The target is the Mth938 domain-containing protein.

Target sequence: MTSPTVKALSWGIMEIPDVGNGKDFKLWPGGGREWNWGETGTRHRPGIQVSDIEELITKGATVVVLSRGFENKLRVDAGVLDYLADKNVSVHIAATPEAVTMYNSLAGTTLVGGLFHSTC

Starting minibinder sequence: PRPIDLAQLRAILAAHPNAFIIVETNGVEIRIPRTRERYWLEYESEAHRREVRAVHIEAIREAARRRQ

Predicted complex (target, then binder):
């Protein structure tokens, strides 16, 4: 199961072969989908929630990359770190360009998942 | 957070494969889950930043190999 790679990144658009093109994505070993913040009620503050991440873990991710947007406006809720500690999943948090670079470097050799936000 | 250098970063990541890594513009914070241990490595150049990233990637890959 290989995590899909991000082919292109710019403001407001990510291109991910075999998954799609769009603004926000969840990616995991073997696949991914557009990430719709309305499904869980996610907002920039308090940010990414446990309910946003559970799917990645269920799909087999053992390392997770969380992007905060290009301007670091997307926060990560404190409960997420506790949840990932309980699952023994390492986490890397970064602005979106660095997050994509890290994720792509891991996609061929690890069970990496990620949440990506390509605006603010 | 306690300032560290690259050799210390390698040691911390080897000892704590589940560490949390928060990348900022000028450096990286490392948090050890369930503790108050927090470390900071400041980037000294773009080349240093790339070297730090390589250390992180290799640590993750090594942890993944150990799970095999």
């Amino acid at each position: 199961m290989t995590s899909p790679t991000v082919k292109a990144l710019s403001w407001g658009i990510m291109e991910i072969p075999d998954v799609g093109n769009g603004k926000d994505f969840k990616l995991w070993p073997g696949g991914g989908r557009e990430w719709n913040w309305g499904e869980t009620g996610t907002r920039h503050r308090p940010g990414i929630q446990v309910s946003d991440i559970e799917e990645l873990i269920t799909k087999g991710a053992t390392v997770v990359v969380l992007s905060r947007g290009f301007e670091n406006k997307l926060r990560v809720d404190a409960g997420v770190l506790d949840y990932l500690a309980d699952k023994n999943v390492s986490v890397h948090i970064a602005a979106t360009p660095e997050a994509v670079t890290m994720y792509n470097s891991l996609a061929g050799t690890t069970l990496v998942g990620g949440l990506f936000h390509s605006t603010c | 957070p306690r300032p560290i250098d690259l050799a210390q970063l390698r040691a911390i990541l080897a000892a704590h494969p589940n560490a949390f890594i928060i990348v900022e513009t000028n450096g990286v914070e490392i948090r050890i889950p369930r503790t108050r241990e927090r470390y900071w490595l400041e980037y000294e150049s773009e080349a240093h930043r790339r070297e730090v990233r390589a250390v992180h990637i290799e640590a993750i890959r090594e942890a993944a190999r150990r799970r095999q």

Every structure described here, and every gain, loss or tie, is computed rather than measured.

The first mutant combines I22T, E24Q, I57V and A64K, and predicted affinity falls. Binder residue 22 still meets the target's Ile93, but with a smaller, more polar side chain. On the binder's second helix, Val57 trades target Ser105 for Leu106, and Lys64 adds a hydrogen bond to the backbone of target Thr109, while Arg67 loses its bond to target Asn88. The loss cannot be assigned to any one mutation, and the starting design remains the parent.

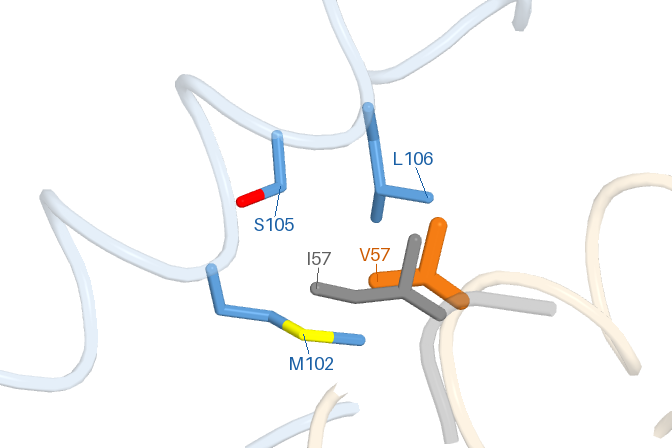
I57V beside target Met102, Ser105 and Leu106, with the old side chain gray, the new one orange and target residues blue. Throughout, dashed lines are the polar contacts of just the one model drawn; some don't hold up in repeat predictions, and the text doesn't count them.

Together, I22M, V23Y, I60T and A64N bring a large predicted loss. Tyr23 on the binder's first strand extends to target Met102, and Asn64 hydrogen-bonds to target Thr62, so new contacts alone do not make a better design. One possible cost is Thr60, which sets a small polar group against the target's hydrophobic Val63 and Leu106 and no longer reaches its His92.

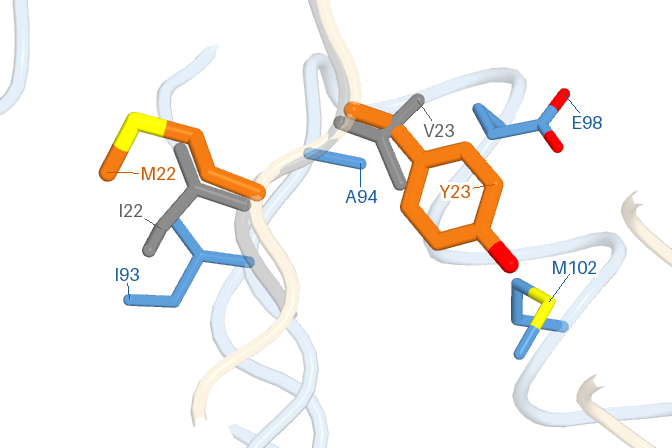
V23Y and I22M with target Ile93, Ala94, Glu98 and Met102.

R61Q alone is superior by the score. The arginine, on the second helix, hydrogen-bonded to target Thr109 and the backbone of Ser105; glutamine keeps only the Thr109 bond. Elsewhere, the binder's Phe20 picks up target Leu84, while its Val23 leaves target Glu98. A shorter, neutral side chain may serve this uncharged polar spot at less cost in flexibility and desolvation. This mutant becomes the parent.

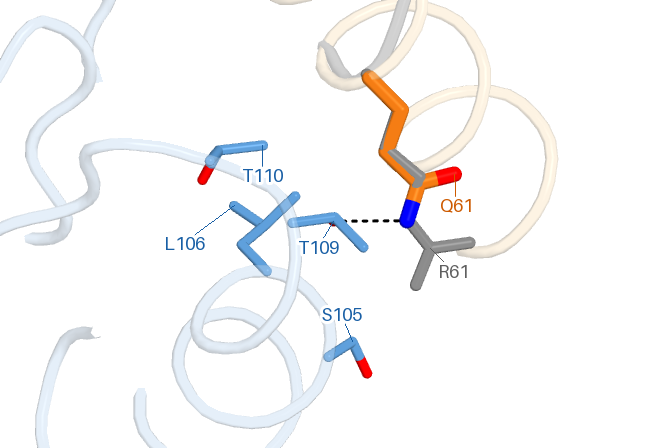
R61Q with target Ser105, Leu106, Thr109 and Thr110.

With Q61M at the same position, the design is expected to be a weaker binder. Methionine rests against target Leu106 but gives up the hydrogen bond to Thr109, and the binder's Phe20 loses target Leu84. The exchange suggests that a polar partner for the threonine is worth more here than extra hydrophobic contact.

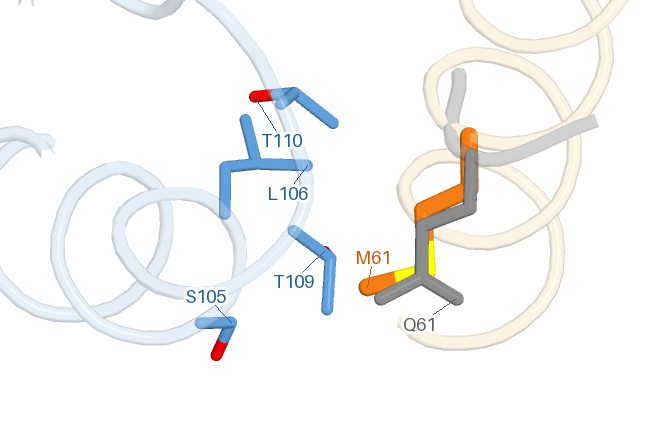
Q61M with target Ser105, Leu106, Thr109 and Thr110.

R34L gives a predicted loss. From a binder loop, Arg34 lay against target Ala85 and formed a salt bridge with Asp86, whereas leucine makes no lasting contact with the target. A long, positive side chain probably suits this acidic edge better than a shorter hydrophobic one.

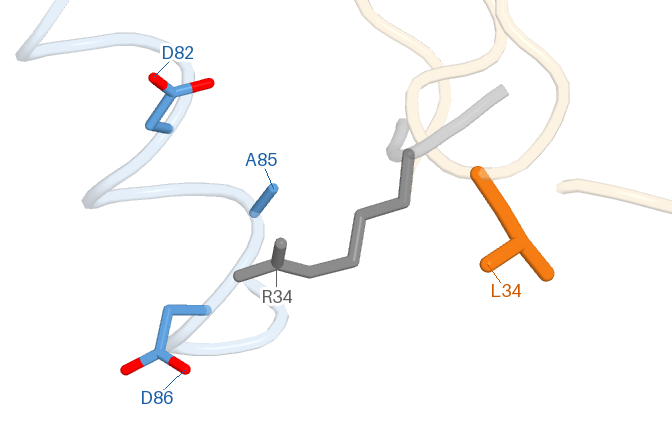
R34L with target Asp82, Ala85 and Asp86.

Predicted affinity falls sharply for the mutant carrying N18D, F20H, E24R and I57A. His20 is more polar than the phenylalanine that sat among the target's Leu81, Leu84, Ala85 and Val91, and it misses Leu84. Ala57 is too short to hold target Met102 and Ser105, Asp18 loses target Asn88, and Arg24 brings a positive charge near the target's Arg68. Any of these could contribute.

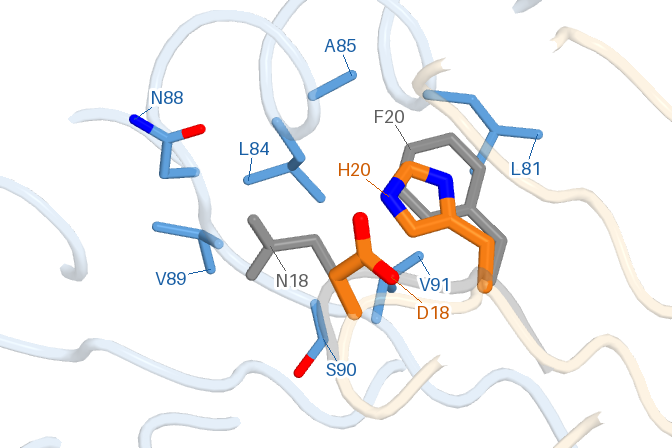
F20H and N18D with target Leu81, Leu84, Ala85, Asn88, Ser90 and Val91.

H56F leaves predicted affinity essentially unchanged. On the binder's second helix, histidine touched target His92 and Met102 and hydrogen-bonded to the former. Phenylalanine keeps both neighbors without the bond, so in this parent a nonpolar ring seems an adequate substitute. With no gain, the mutation is not carried forward.

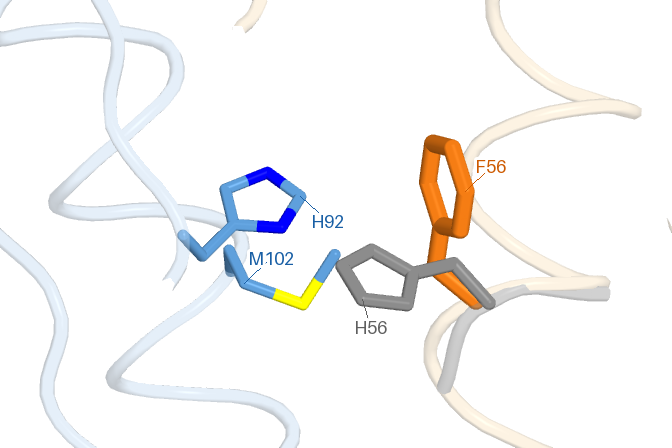
H56F with target His92 and Met102.

The charge reversal R67E is inferior by the score. Near the end of the binder, Arg67 only grazed target Thr62 and Asn88, and glutamate has no persistent partner. The binder's Arg34 also loses target Ala85 and Asp86, but that happened in the neutral H56F mutant too, so the contacts do not explain this result well.

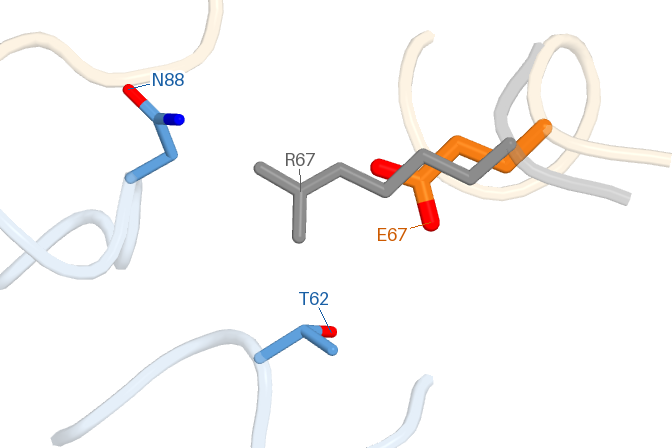
R67E with target Thr62 and Asn88.

A mutant with P17S, A19I, I22N and R67F is expected to be a much weaker binder. The backbone at Ser17 and Ile19 gains hydrogen bonds to the target strand at Ser90 and Val91. However, Asn22 puts a polar amide against the target's hydrophobic Ile93, and Phe67 finds nothing to hold. Replacing the proline and the strand-favoring isoleucine might also unsettle the binder's own fold.

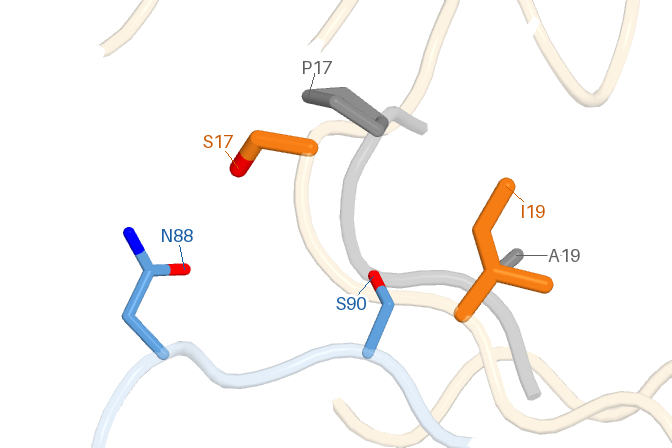
A19I and P17S with target Asn88 and Ser90.

Another large predicted loss follows from F20W, V23N, E24Q and R67Y. The bulkier Trp20 reaches target Ile93 but leaves Leu84 and Ala85. Asn23 preserves the backbone pairing with target Ile93, although asparagine generally suits a strand less well than valine. Gln24 and Tyr67 offer little contact. Poorer fit along the binder's first strand is a plausible cause.

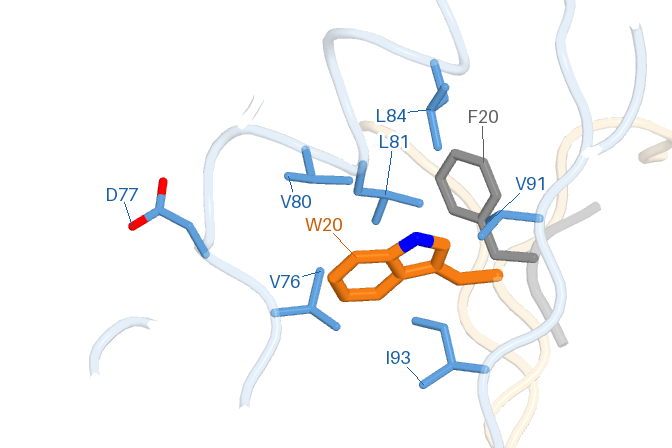
F20W with target Val76, Leu81, Leu84, Val91 and Ile93.

The combination of I21L, I57V, I60L and A64E yields a predicted gain. Leu21 keeps the backbone hydrogen bonds to target Val91 and Ile93, though it no longer leans on His92. Val57 adds target Leu106 to its contacts with Met102 and Ser105, while Leu60 stays on target Val63 and Leu106, and Glu64 on target Thr110. Nearby, the binder's Arg53, Gln61 and Arg67 settle against target Met102, Thr109 and Thr62, respectively.

Modest changes of shape may let the helix sit more snugly, but no single mutation can take the credit; I57V also appeared in the first mutant, which lost ground. All four pass into the new parent.

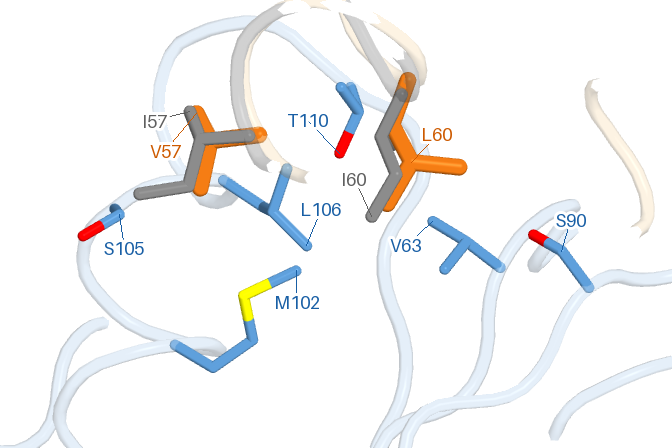
I60L and I57V with target Val63, Met102, Ser105 and Leu106.

When E24P, R53N, L60F and E64S are introduced, predicted affinity falls. Arg53 spanned target Glu98, Thr101 and Met102 and formed a salt bridge with the glutamate; the short, neutral asparagine retains only Met102. Phe60 extends to target Ser90, and Ser64 stays on target Thr110. The missing salt bridge is one suspect, as is Pro24, which lacks a backbone NH and fits poorly in strands.

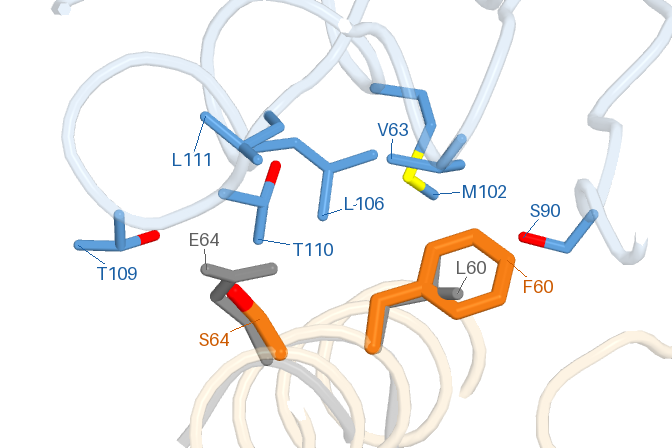
L60F and E64S with target Val63, Ser90, Leu106 and Thr110.

The set F20L, L21F, E24R and R53K is inferior to the parent by the score. Leu20 covers less of the target's hydrophobic patch, keeping Leu81 and Val91 but not Leu84 or Ala85. Lys53, though still positive, hydrogen-bonds to target Thr101 instead of pairing with Glu98, and Arg24 again faces the like charge of target Arg68. These changes may outweigh the contact Phe21 makes with target His92.

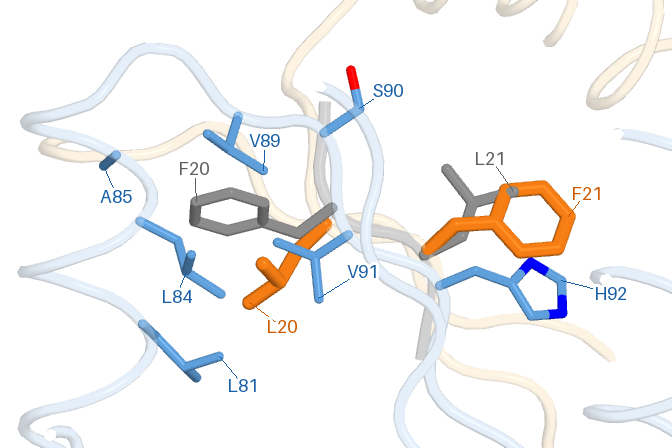
F20L and L21F with target Leu81, Leu84, Ala85, Val91 and His92.

On its own, L60F produces a predicted loss. The ring touches the same target residues as leucine, Val63 and Leu106, but the binder's Ile22 loses target Ile93 and its Arg53 stops resting against target Glu98. The larger, stiffer side chain may shift the binder enough to loosen contacts elsewhere.

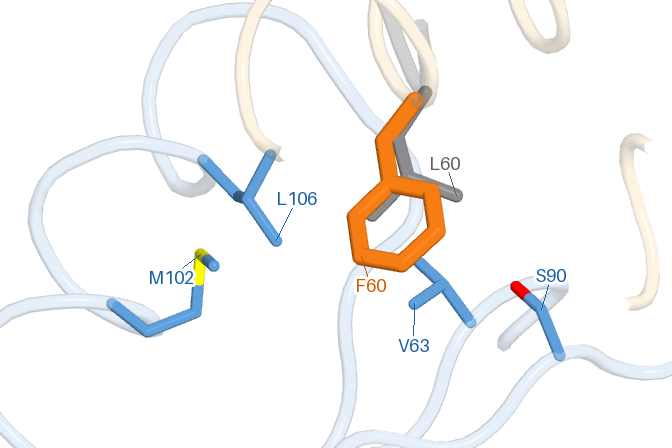
L60F with target Val63, Ser90, Met102 and Leu106.

H56F, now made in the current parent, is expected to weaken binding. As before, the ring stays against target His92 and Met102 and forfeits the hydrogen bond to His92. The contacts do not show why a formerly neutral swap is now costly, but its effect appears to depend on the surrounding binder residues.

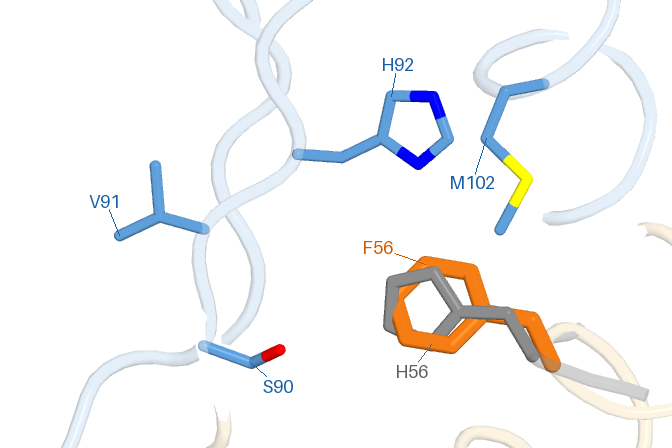
H56F with target Ser90, Val91, His92 and Met102.

Predicted affinity also falls with H56M. Methionine stays next to target His92 but loses both the hydrogen bond and the contact with target Met102, and the binder's Phe20 slips off target Leu84. In this parent, histidine's pairing of a flat ring with hydrogen-bonding nitrogens seems to fit better than either nonpolar replacement.

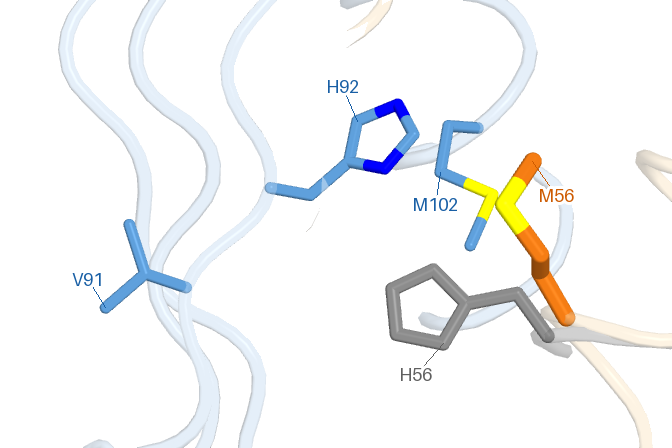
H56M with target Val91, His92 and Met102.

Next come L21I, R34G, H56F and Q61R, for a predicted loss. The reversions restore old contacts: Ile21 meets target His92, and Arg61 bonds to the backbone of target Ser105. Gly34 has no side chain to offer the target, and Phe56 again lacks the bond to target His92. The result is consistent with H56F alone being costly here, and with the earlier advantage of Gln61 over arginine.

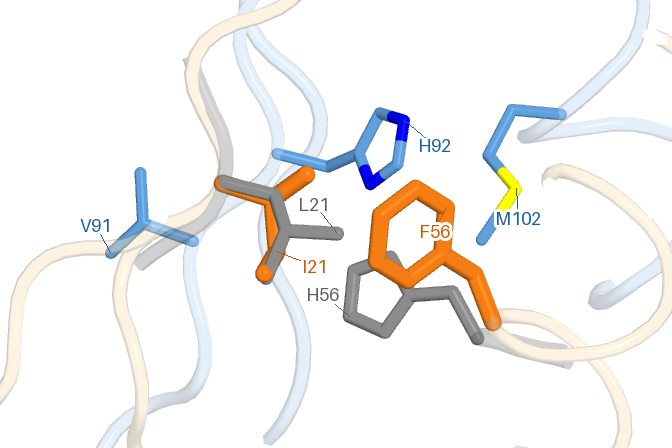
L21I and H56F with target Val91, His92 and Met102.

The mutant bearing A19D, F20R, R31K and E64D is far inferior by the score. Arg20 forms a salt bridge with target Asp82 and Asp64 hydrogen-bonds to target Thr62 and Leu111, while Asp19 and Lys31 contribute little contact. Yet Arg20 abandons target Leu84 and Ala85, and the binder's His56 loses its bond to target His92. The new polar contacts probably cannot repay the loss of an aromatic ring from a hydrophobic patch.

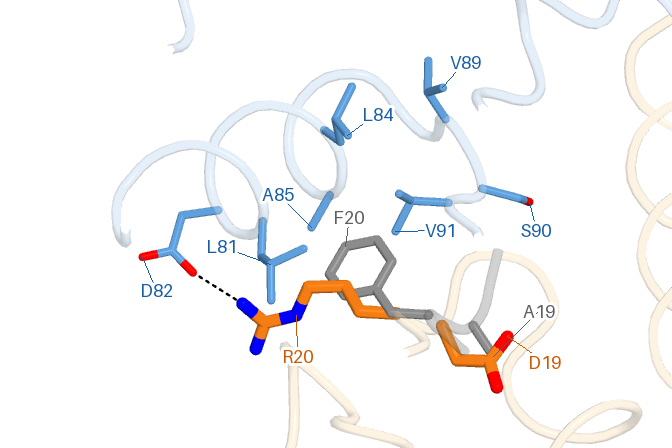
F20R and A19D with target Leu81, Asp82, Leu84, Ala85, Ser90 and Val91.

With F20W as its only mutation, the design is expected to be a weaker binder. Tryptophan keeps target Leu81, Ala85 and Val91 but misses Leu84, as did every other replacement at this position. Phenylalanine appears to have the size and shape that this patch accommodates best.

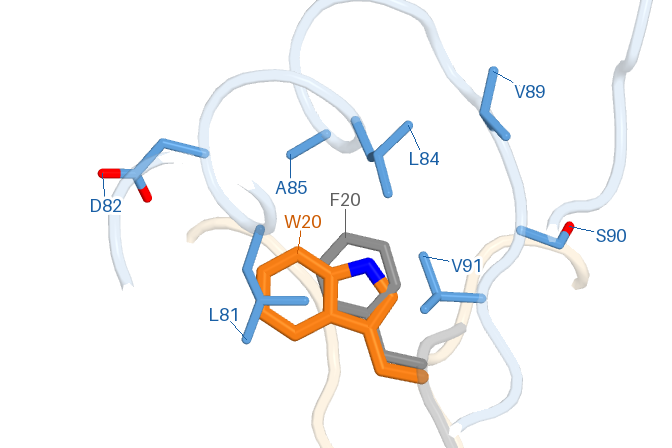
F20W with target Leu81, Leu84, Ala85 and Val91.

The best design overall is therefore the last parent, which carries I21L, I57V, I60L, R61Q and A64E. It shows a large predicted gain over the start, and its interface is modelled with confidence.

Final sequence: PRPIDLAQLRAILAAHPNAFLIVETNGVEIRIPRTRERYWLEYESEAHRREVRAVHVEALQEAERRRQ

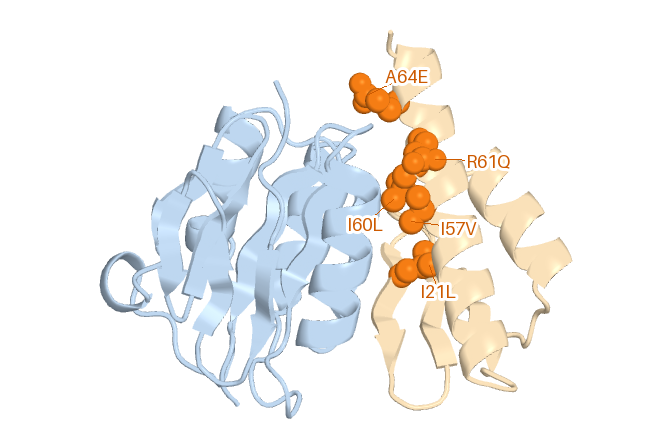
The final complex, with the target pale blue, the binder pale orange and side chains that differ from the start as orange spheres.

For this target, the predictions favor a binder that pairs a strand with the target's own strand and lays a helix alongside. Binder residues 21 and 23 supply backbone hydrogen bonds to target Val91 and Ile93, with a hydrophobic residue 22 against Ile93. Position 20 does best with phenylalanine, set among target Leu81, Leu84, Ala85 and Val91.

On the binder's helix, the predictions favor moderate aliphatic side chains, Val57 and Leu60, over the target's Val63, Met102 and Leu106. Around them belong polar residues with matching partners: Arg53 for target Glu98, His56 for target His92 and a neutral Gln61 for target Thr109. Glu64 lies against target Thr110, though its own contribution is untested. The binder's Arg34 and Arg67 are worth keeping despite their light contacts.

The changes to avoid are extra bulk at binder positions 20 and 60 and nonpolar replacements at 56 and 61. Mutants with several changes also argue, less directly, against polar residues at 20, 22, 23 and 60, and against a positive residue 24 near target Arg68. Added hydrogen bonds and salt bridges bring no predicted gain in the mutants that also erode the hydrophobic fit.